The target was a TfoX/Sxy family protein from Rhodobacterales, or possibly one domain of it.

Target sequence: MSLSDGDIAFAVDLFADLGALTTRKMFGGMCLYHDGTVFALQSSDGRLYLKTKDPIGLFDSQTDQFHNMPYYAVPEDLLDDPDAACAAARTALMALA

Starting antibody Fv, numbered sequentially along each chain: VH: QVQLVQSGAEVKKPGSSVKVSCKASGGSINKYAISWVRQAPGQGLEWMGWIMQRYGKKNYAQKFQGRVIITADESSNTAYMELNSLKSEDTAVYYCAKRPDRTELGLSDVFGGPFAIWGQGTMVTVSS VL: DIVLTQTPLSLPVSLGDQASISCRSSQSIVYILGIIALHWYLQKPGQSPKLLIYKVSNRASGVPDRFSGSGSGTDFTLKISRVEAEDLGVYFCSQKNQGSPLTFGAGTKLELK

The predicted pose of the binder on its target:
Amino acid sequence: MSLSDGDIAFAVDLFADLGALTTRKMFGGMCLYHDGTVFALQSSDGRLYLKTKDPIGLFDSQTDQFHNMPYYAVPEDLLDDPDAACAAARTALMALA
Amino acid sequence: QVQLVQSGAEVKKPGSSVKVSCKASGGSINKYAISWVRQAPGQGLEWMGWIMQRYGKKNYAQKFQGRVIITADESSNTAYMELNSLKSEDTAVYYCAKRPDRTELGLSDVFGGPFAIWGQGTMVTVSS
Amino acid sequence: DIVLTQTPLSLPVSLGDQASISCRSSQSIVYILGIIALHWYLQKPGQSPKLLIYKVSNRASGVPDRFSGSGSGTDFTLKISRVEAEDLGVYFCSQKNQGSPLTFGAGTKLELK
């Protein structure tokens, strides 16, 4: 599978309030960057993951891990809540710095 | 302000299906998740699912997975909820609702936000 | 699923009384980043629910300051400092938590003695 225009638009719109977003397609998926720092990954099926070493601290649960990489699925509860998704992303970004 | 207007009451037999409409005015349904919630007589409210039509995204409550189909039509600015294999316990008022957009509740308070806008409700009665 | 238990189920009052409604959850309410997505609605007969209080203690637009919400953990309270006629109806709490479906309390009917 590869990302649809709708999947890409969803990911960009969900995190738009972070500002300074750039994207880079890779392997049928997409990486999202804030100010040059990668913070999220969208897999080829459209699923979103945040980069974090502490998914339990970030999401209050152990969500699905993207392969063996430090990317954990954004809970479905946040997908209709851009402000919550952005708050999680900001927290993850701060912890990576 | 966005308003949500729903289709009229329906009486259905067990085993049949119902499709309730929810037309938005004063704003586009493409900008919002439209959620469906039902209320059985004398009971509390029960969340069923949501749709974000612009992105082709849907989410169904596990209880209704396999029986509910939530759709939307951008050109008519209308969301739909279809419930299949109806039983008497599906007798309820069905509401569409939306969360506030990013600016409706103020700058810092939107996430975790509630249903701020509700349709008027659609009574669905399932009886033999 | 998280069960929200409201007490009392019926609360008879006189106009001008203080009223207090409890919502107790079967487990702690935590949405994300310490946010407690516990909300209060008023439903009048034949009407859809209307939002009163969101995220425990924030009044929705147009809600008078005689309404206040408080609580943490599993115990949440809605208070009305001086009940007016337009306050009569059924009050519902709701919650949004991670990994659980959104749920509502069964309601508390505020009615005249």

All structures here were predicted, and each reported effect rests on a computed score for the interface rather than a measurement.

The first design carried light K96H, in CDR-L3, where the lysine formed a salt bridge with target D80 and a hydrogen bond to the backbone of D77. The mutation was predicted to destabilize the complex severely, and the starting antibody remained the parent sequence. No reliable binding mode emerged. Histidine is shorter and mostly neutral, so it probably could not serve both acidic residues.

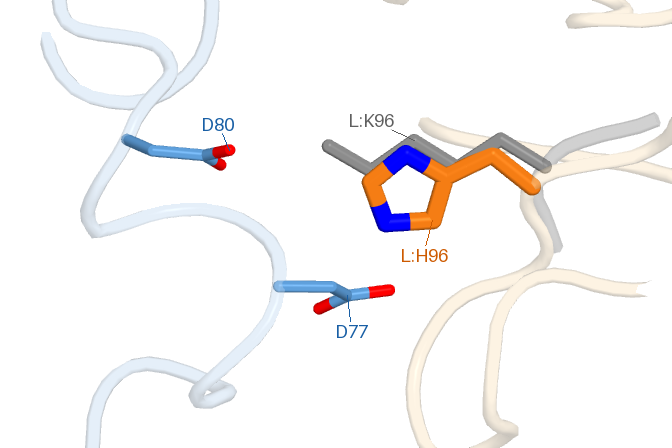
Light K96H beside target D77 and D80, with the old side chain gray, the new one orange and target residues blue. In every panel, a dashed line is a polar contact in that particular model; the text goes by what most predictions agree on, which may be fewer bonds.

Light Q98L, in the same loop, replaced a glutamine lying against target F59 and P75. This design was superior by the score and became the parent sequence. Leucine kept both contacts and reached D77 and L78, while light K96 gained a salt bridge to D77, although two hydrogen bonds to the target backbone and a contact with L79 were lost elsewhere. A nonpolar side chain plausibly suited this largely hydrophobic patch better than an amide.

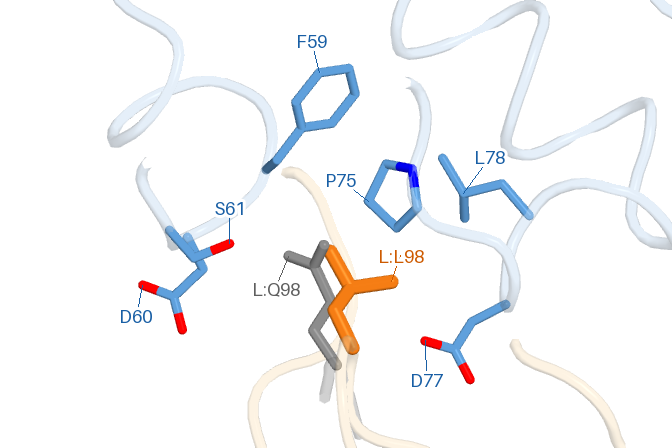
Light Q98L with target F59, P75, D77 and L78.

Next came heavy F111E in CDR-H3, where the phenylalanine now only grazed target D83. The change was expected to enhance affinity and was carried forward. Glutamate rested against D83 and A84. Those contacts hardly explain the gain, since they put an acid beside an acid, though removing a poorly buried ring may have contributed.

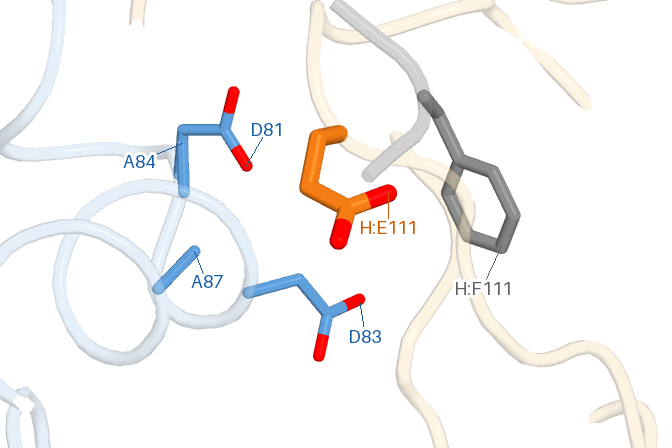
Heavy F111E with target D81, D83, A84 and A87.

Light Y31D + L98F altered two loops. Y31, in CDR-L1, lay against target L78, D81 and A84 and hydrogen-bonded to D81, while L98 touched F59 and D77. The pair was expected to hurt badly and was dropped. The antibody could not be placed with confidence. An aspartate facing D81 was a likely source of repulsion, but the phenylalanine's share could not be separated.

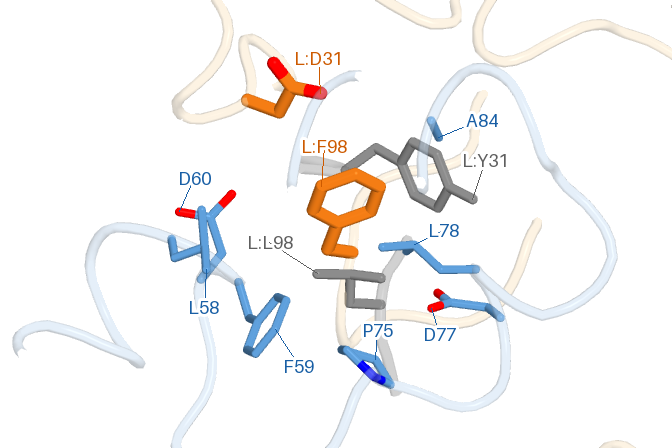
Light Y31D + L98F with target F59, D77, L78 and A84.

In CDR-H2, heavy M52I + Q53P changed a methionine touching target F10 and D80 and a glutamine with no consistent contact. Predicted to stabilize the complex, both mutations entered the parent sequence. Isoleucine only brushed F10, L79 and D80, and proline made no lasting contact. Elsewhere, heavy K31 gained a salt bridge to D13, heavy W50 regained L79, and light K96 traded its salt bridge with D77 for a backbone hydrogen bond. The benefit may have come indirectly from a stiffer loop, and neither mutation could be credited alone.

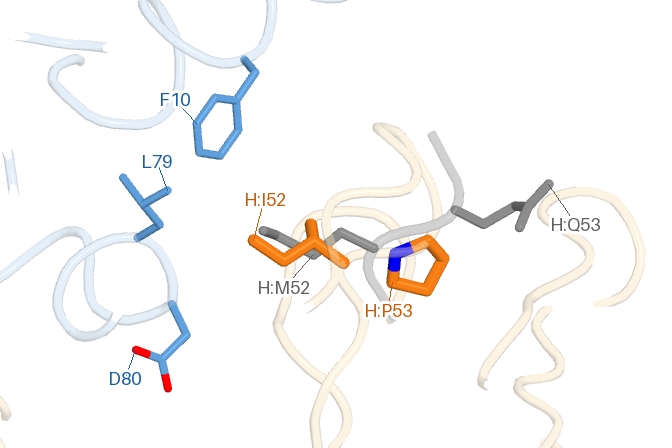
Heavy M52I + Q53P with target F10, L79 and D80.

Heavy N59K changed a CDR-H2 asparagine at the fringe of target E76 and D77. The score was essentially unchanged, and the parent sequence stood. Lysine did form a salt bridge with D77, but an ion pair at the rim may earn little more than it costs in lost hydration.

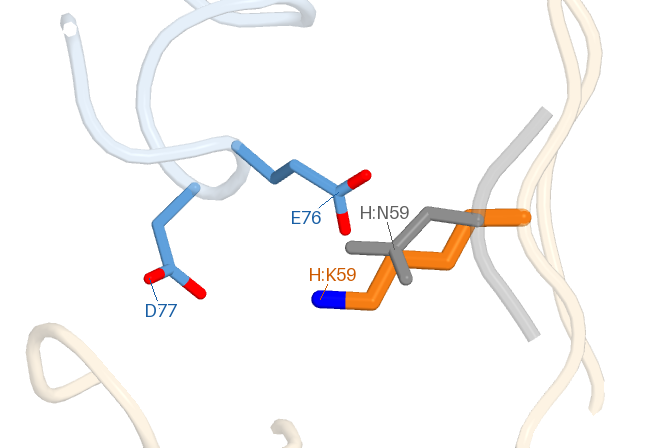
Heavy N59K with target E76 and D77.

Heavy V110G removed a CDR-H3 side chain that leaned on target D83. It was expected neither to help nor to hurt, and was not kept. Glycine only skimmed D81 and D83, suggesting that the valine's contact was worth little.

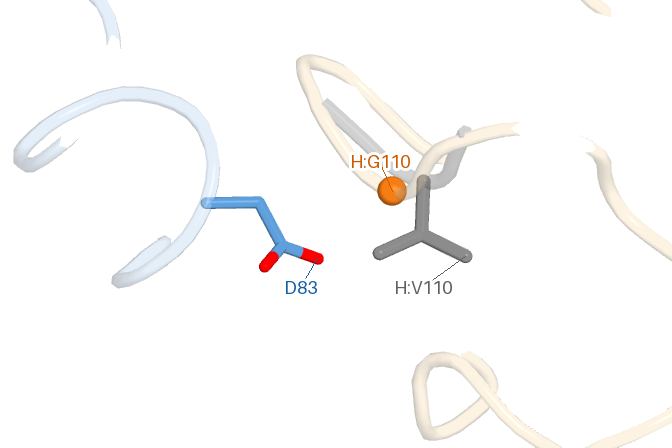
Heavy V110G with target D83.

Light Y31M replaced the tyrosine that covered target L78 and A84 and hydrogen-bonded to D81. A sharp reduction in affinity was expected, so tyrosine stayed. Methionine lost the hydrogen bond and the L78 contact, making only glancing contact with D81 and A84. This single mutation suggested that the site needed a broad ring tipped with a hydrogen-bond donor.

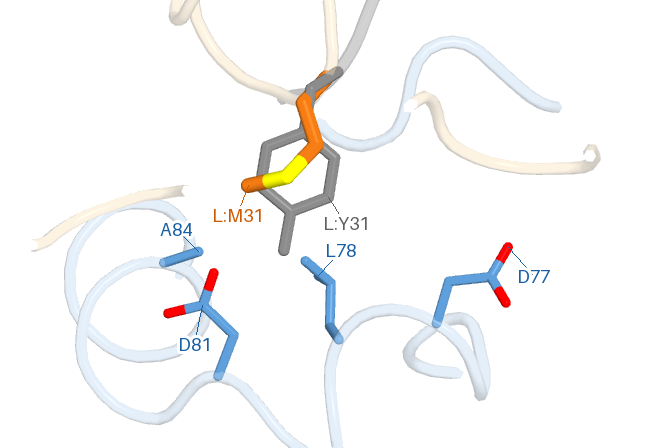
Light Y31M with target L78, D81 and A84.

Next door, light V30Y enlarged a residue that just reached target D60. The design scored about level with the parent sequence and was set aside. Tyrosine made fuller contact with D60, and light K96 switched its salt bridge from D80 to D77, with no apparent net benefit.

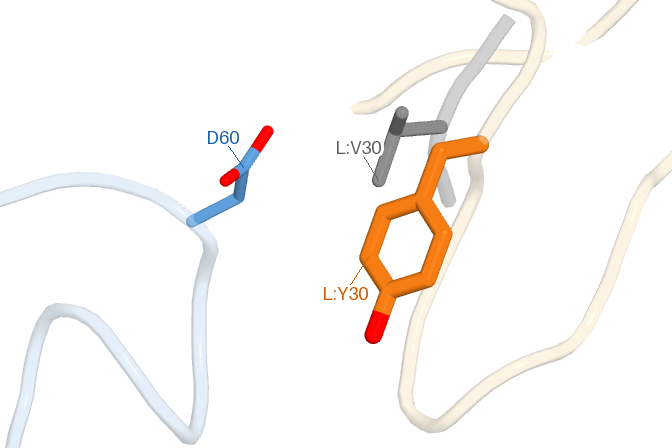
Light V30Y with target D60.

Light Y31I + K96G changed both the tyrosine bonded to target D81 and the lysine linking D80 to the D77 backbone. This was predicted to destabilize the complex greatly and was not retained. No dependable arrangement of the partners was found. Neither new side chain could form hydrogen bonds, and since single mutations at each position had already been costly, both may have contributed.

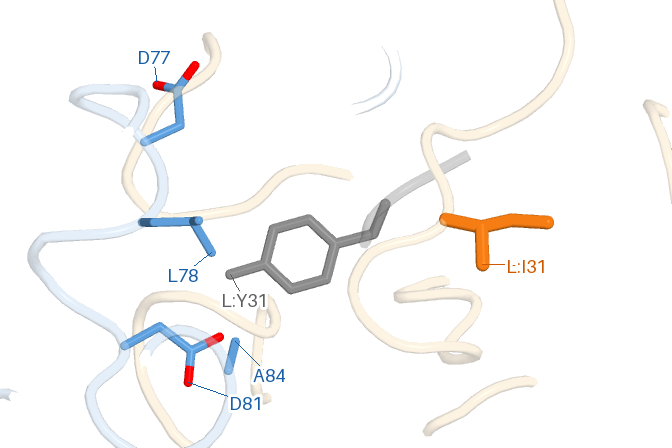
Light Y31I, laid onto the parent's pose, with target D77, L78, D81 and A84.

Heavy N59L + light K96Y combined a change at the edge of target E76 and D77 with another replacement of the lysine paired with D80. The design was inferior by the score, and the parent sequence was kept. Leucine settled against E76 and D77. Tyrosine preserved the bond to the D77 backbone and hydrogen-bonded to D80, while heavy R99 lost its bond to the D80 backbone. A neutral donor may have replaced the charge only in part, although leucine's effect was not isolated.

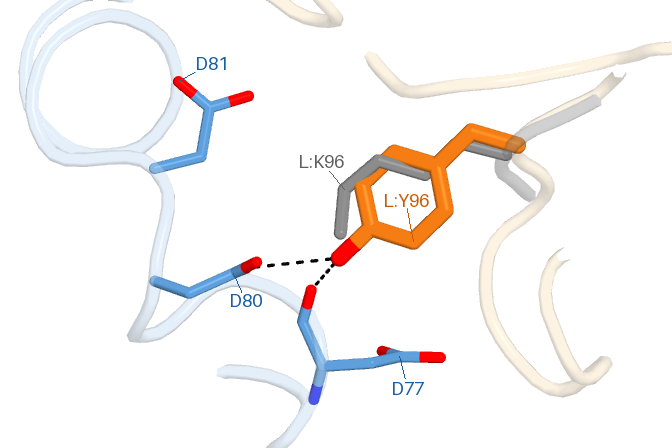
Light K96Y with target D77, D80 and D81.

Heavy K57N shortened a CDR-H2 lysine that lay against target F10. It was expected to hurt, and was discarded. Asparagine still touched F10, so the contacts did not explain the loss. Lysine's longer hydrocarbon stem, or its charge near an acidic surface, may have mattered.

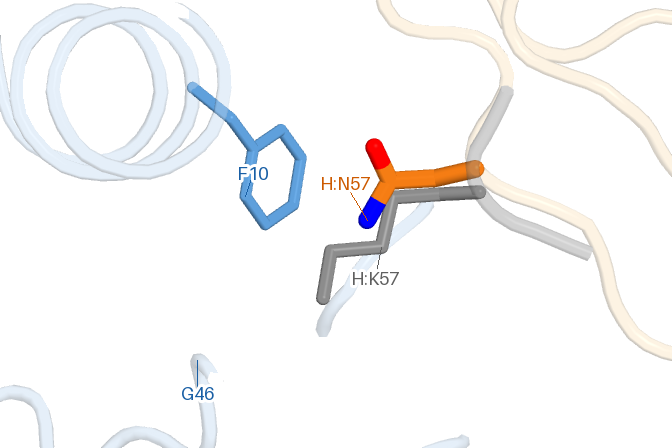
Heavy K57N with target F10 and G46.

In heavy K31T + light L98Y, the CDR-H1 lysine had been paired with target D13, and the leucine had touched F59, P75 and L78. The combination was far inferior by the score and went no further. Threonine scarcely reached D13, whereas tyrosine kept the leucine's contacts and added D60. The lost salt bridge, a poor fit of the larger ring, or both could have been responsible.

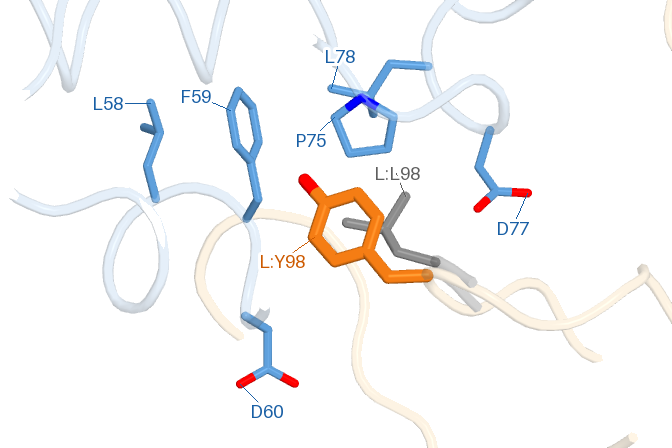
Light L98Y with target F59, D60, P75 and L78.

Heavy N59H returned to the asparagine bordering target E76 and D77. No appreciable change in affinity was predicted, and the parent sequence stayed as it was. Histidine rested against E76. As with lysine, a closer contact at this peripheral site seemed to count for little.

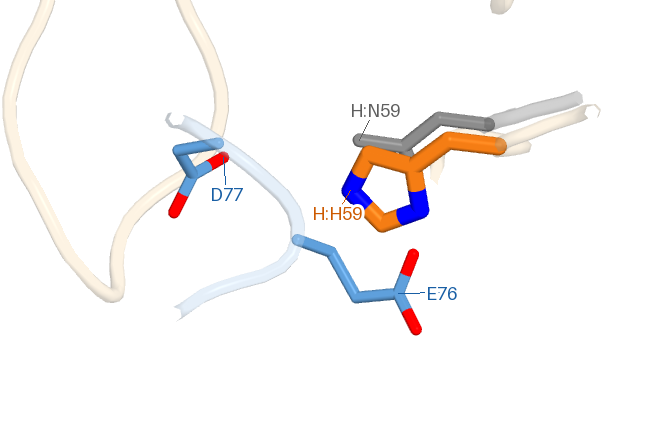
Heavy N59H with target E76 and D77.

Heavy Y55L + light I32R affected two separate patches. Y55, in CDR-H2, lay across target A9, F10 and D13 and hydrogen-bonded to D13, while I32, in CDR-L1, touched L78 and A88. A large destabilization was predicted, and neither mutation was kept. The binding mode became uncertain. Leucine could not supply the hydrogen bond, and arginine brought bulk and charge to a nonpolar site, so either might have been at fault.

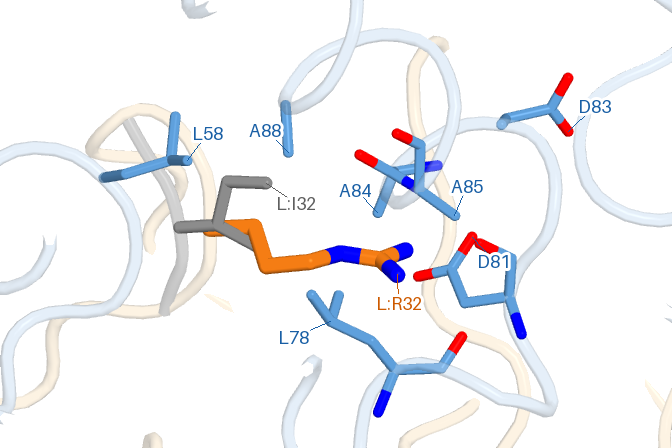
Light I32R, laid onto the parent's pose, with target L58, L78, A84 and A88.

Heavy G113I + light I32V changed a CDR-H3 glycine with no persistent target contact and trimmed the isoleucine beside target L78 and A88. The pair was expected to help and became the new parent sequence. Heavy I113 also stayed off the target, while valine kept both contacts and added A84. Light L33 gained a backbone-to-backbone hydrogen bond with L58, and heavy R99 exchanged its bond to the D80 backbone for a salt bridge with D83. Valine may have let its loop sit closer, or isoleucine may have reshaped CDR-H3; the effects were not separated.

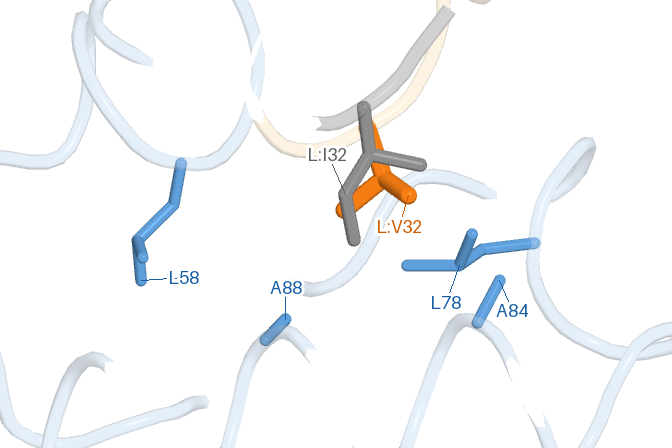
Light I32V with target L58, L78, A84 and A88.

Heavy Y55R replaced the tyrosine spanning target A9, F10 and D13. It was expected to reduce affinity greatly, and tyrosine was retained. Arginine still touched A9 and F10 and formed a salt bridge with D13. Heavy R54 also paired with D13, and heavy K57 with E76, but heavy K31 lost its hold on D13. The new ion pairs apparently could not make up for the fit of the aromatic ring.

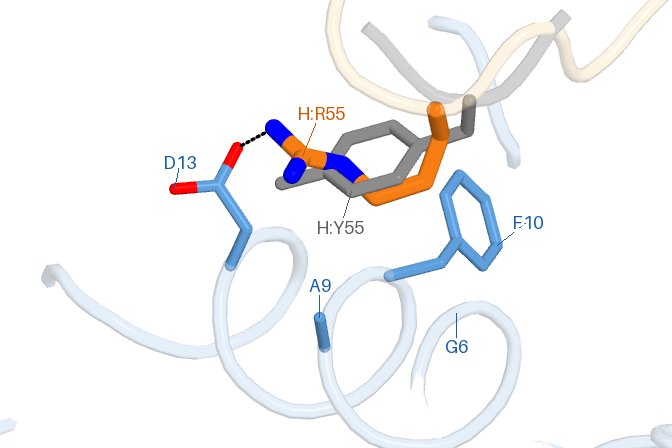
Heavy Y55R with target A9, F10 and D13.

Heavy E111F + light V32I restored two starting residues, where glutamate touched target D83 and A84 and valine touched L78, A84 and A88. The design was markedly inferior by the score, leaving the parent sequence unchanged. Phenylalanine added A87, but neither light I32 nor light L33 touched A88 any longer, and heavy W50 lost L79. The larger side chains may have eased the partners apart, though the blame could not be assigned to either.

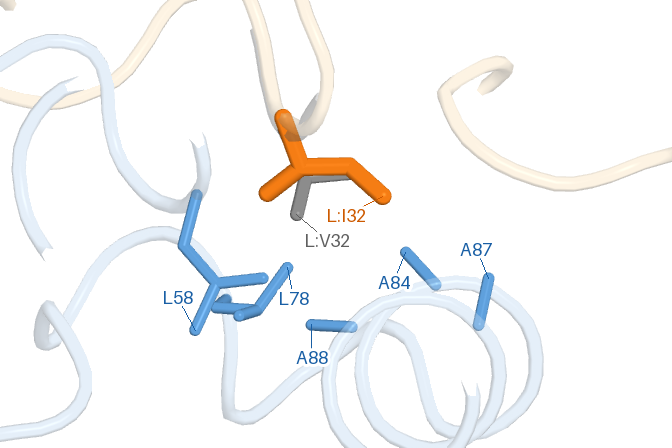
Light V32I with target L78, A84, A87 and A88.

The best design overall carried heavy M52I + Q53P + F111E + G113I and light I32V + Q98L. It was far superior to the starting antibody by the score, and its interface was predicted with confidence.

Final sequence: VH: QVQLVQSGAEVKKPGSSVKVSCKASGGSINKYAISWVRQAPGQGLEWMGWIIPRYGKKNYAQKFQGRVIITADESSNTAYMELNSLKSEDTAVYYCAKRPDRTELGLSDVEGIPFAIWGQGTMVTVSS VL: DIVLTQTPLSLPVSLGDQASISCRSSQSIVYVLGIIALHWYLQKPGQSPKLLIYKVSNRASGVPDRFSGSGSGTDFTLKISRVEAEDLGVYFCSQKNLGSPLTFGAGTKLELK

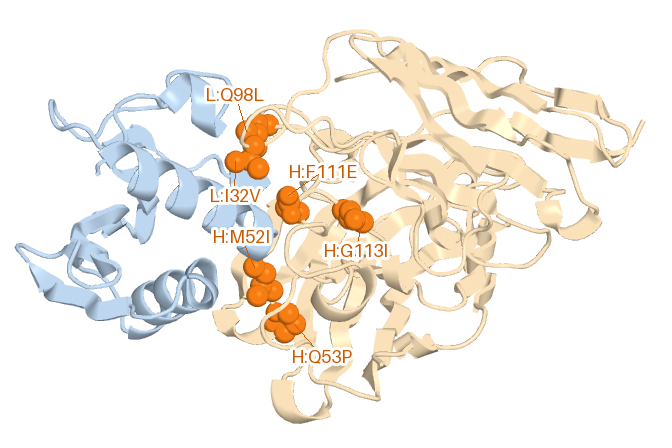
The final complex, with the target pale blue, the antibody pale orange and side chains that differ from the start as orange spheres.

The predictions favored a binder that met this target's acidic residues with well-placed donors and fitted closely to the nonpolar surface between them. The clearest needs were lysine at light 96 for D80 and the D77 backbone, tyrosine at light 31 for L78, A84 and D81, and tyrosine at heavy 55 for A9, F10 and D13. Every design that replaced one of these scored lower. Heavy K57 beside F10 was also preferred to asparagine. Heavy R99 and R102 paired with D81, D83 and D17 but were never varied, and heavy K31, paired with D13, was changed only alongside another mutation.

Modest aliphatic side chains were favored on the hydrophobic patches: leucine at light 98 against F59 and P75 and, less certainly, valine at light 32 against L78, A84 and A88. At heavy 111, glutamate was preferred to phenylalanine despite the neighbouring acids. The predictions argued against giving up either tyrosine, even for a salt bridge, against removing the charge at light 96 and, on evidence from combined mutations only, against larger residues at light 32 and 98. Extra contacts at the rim, from heavy 59 or light 30, brought no predicted gain.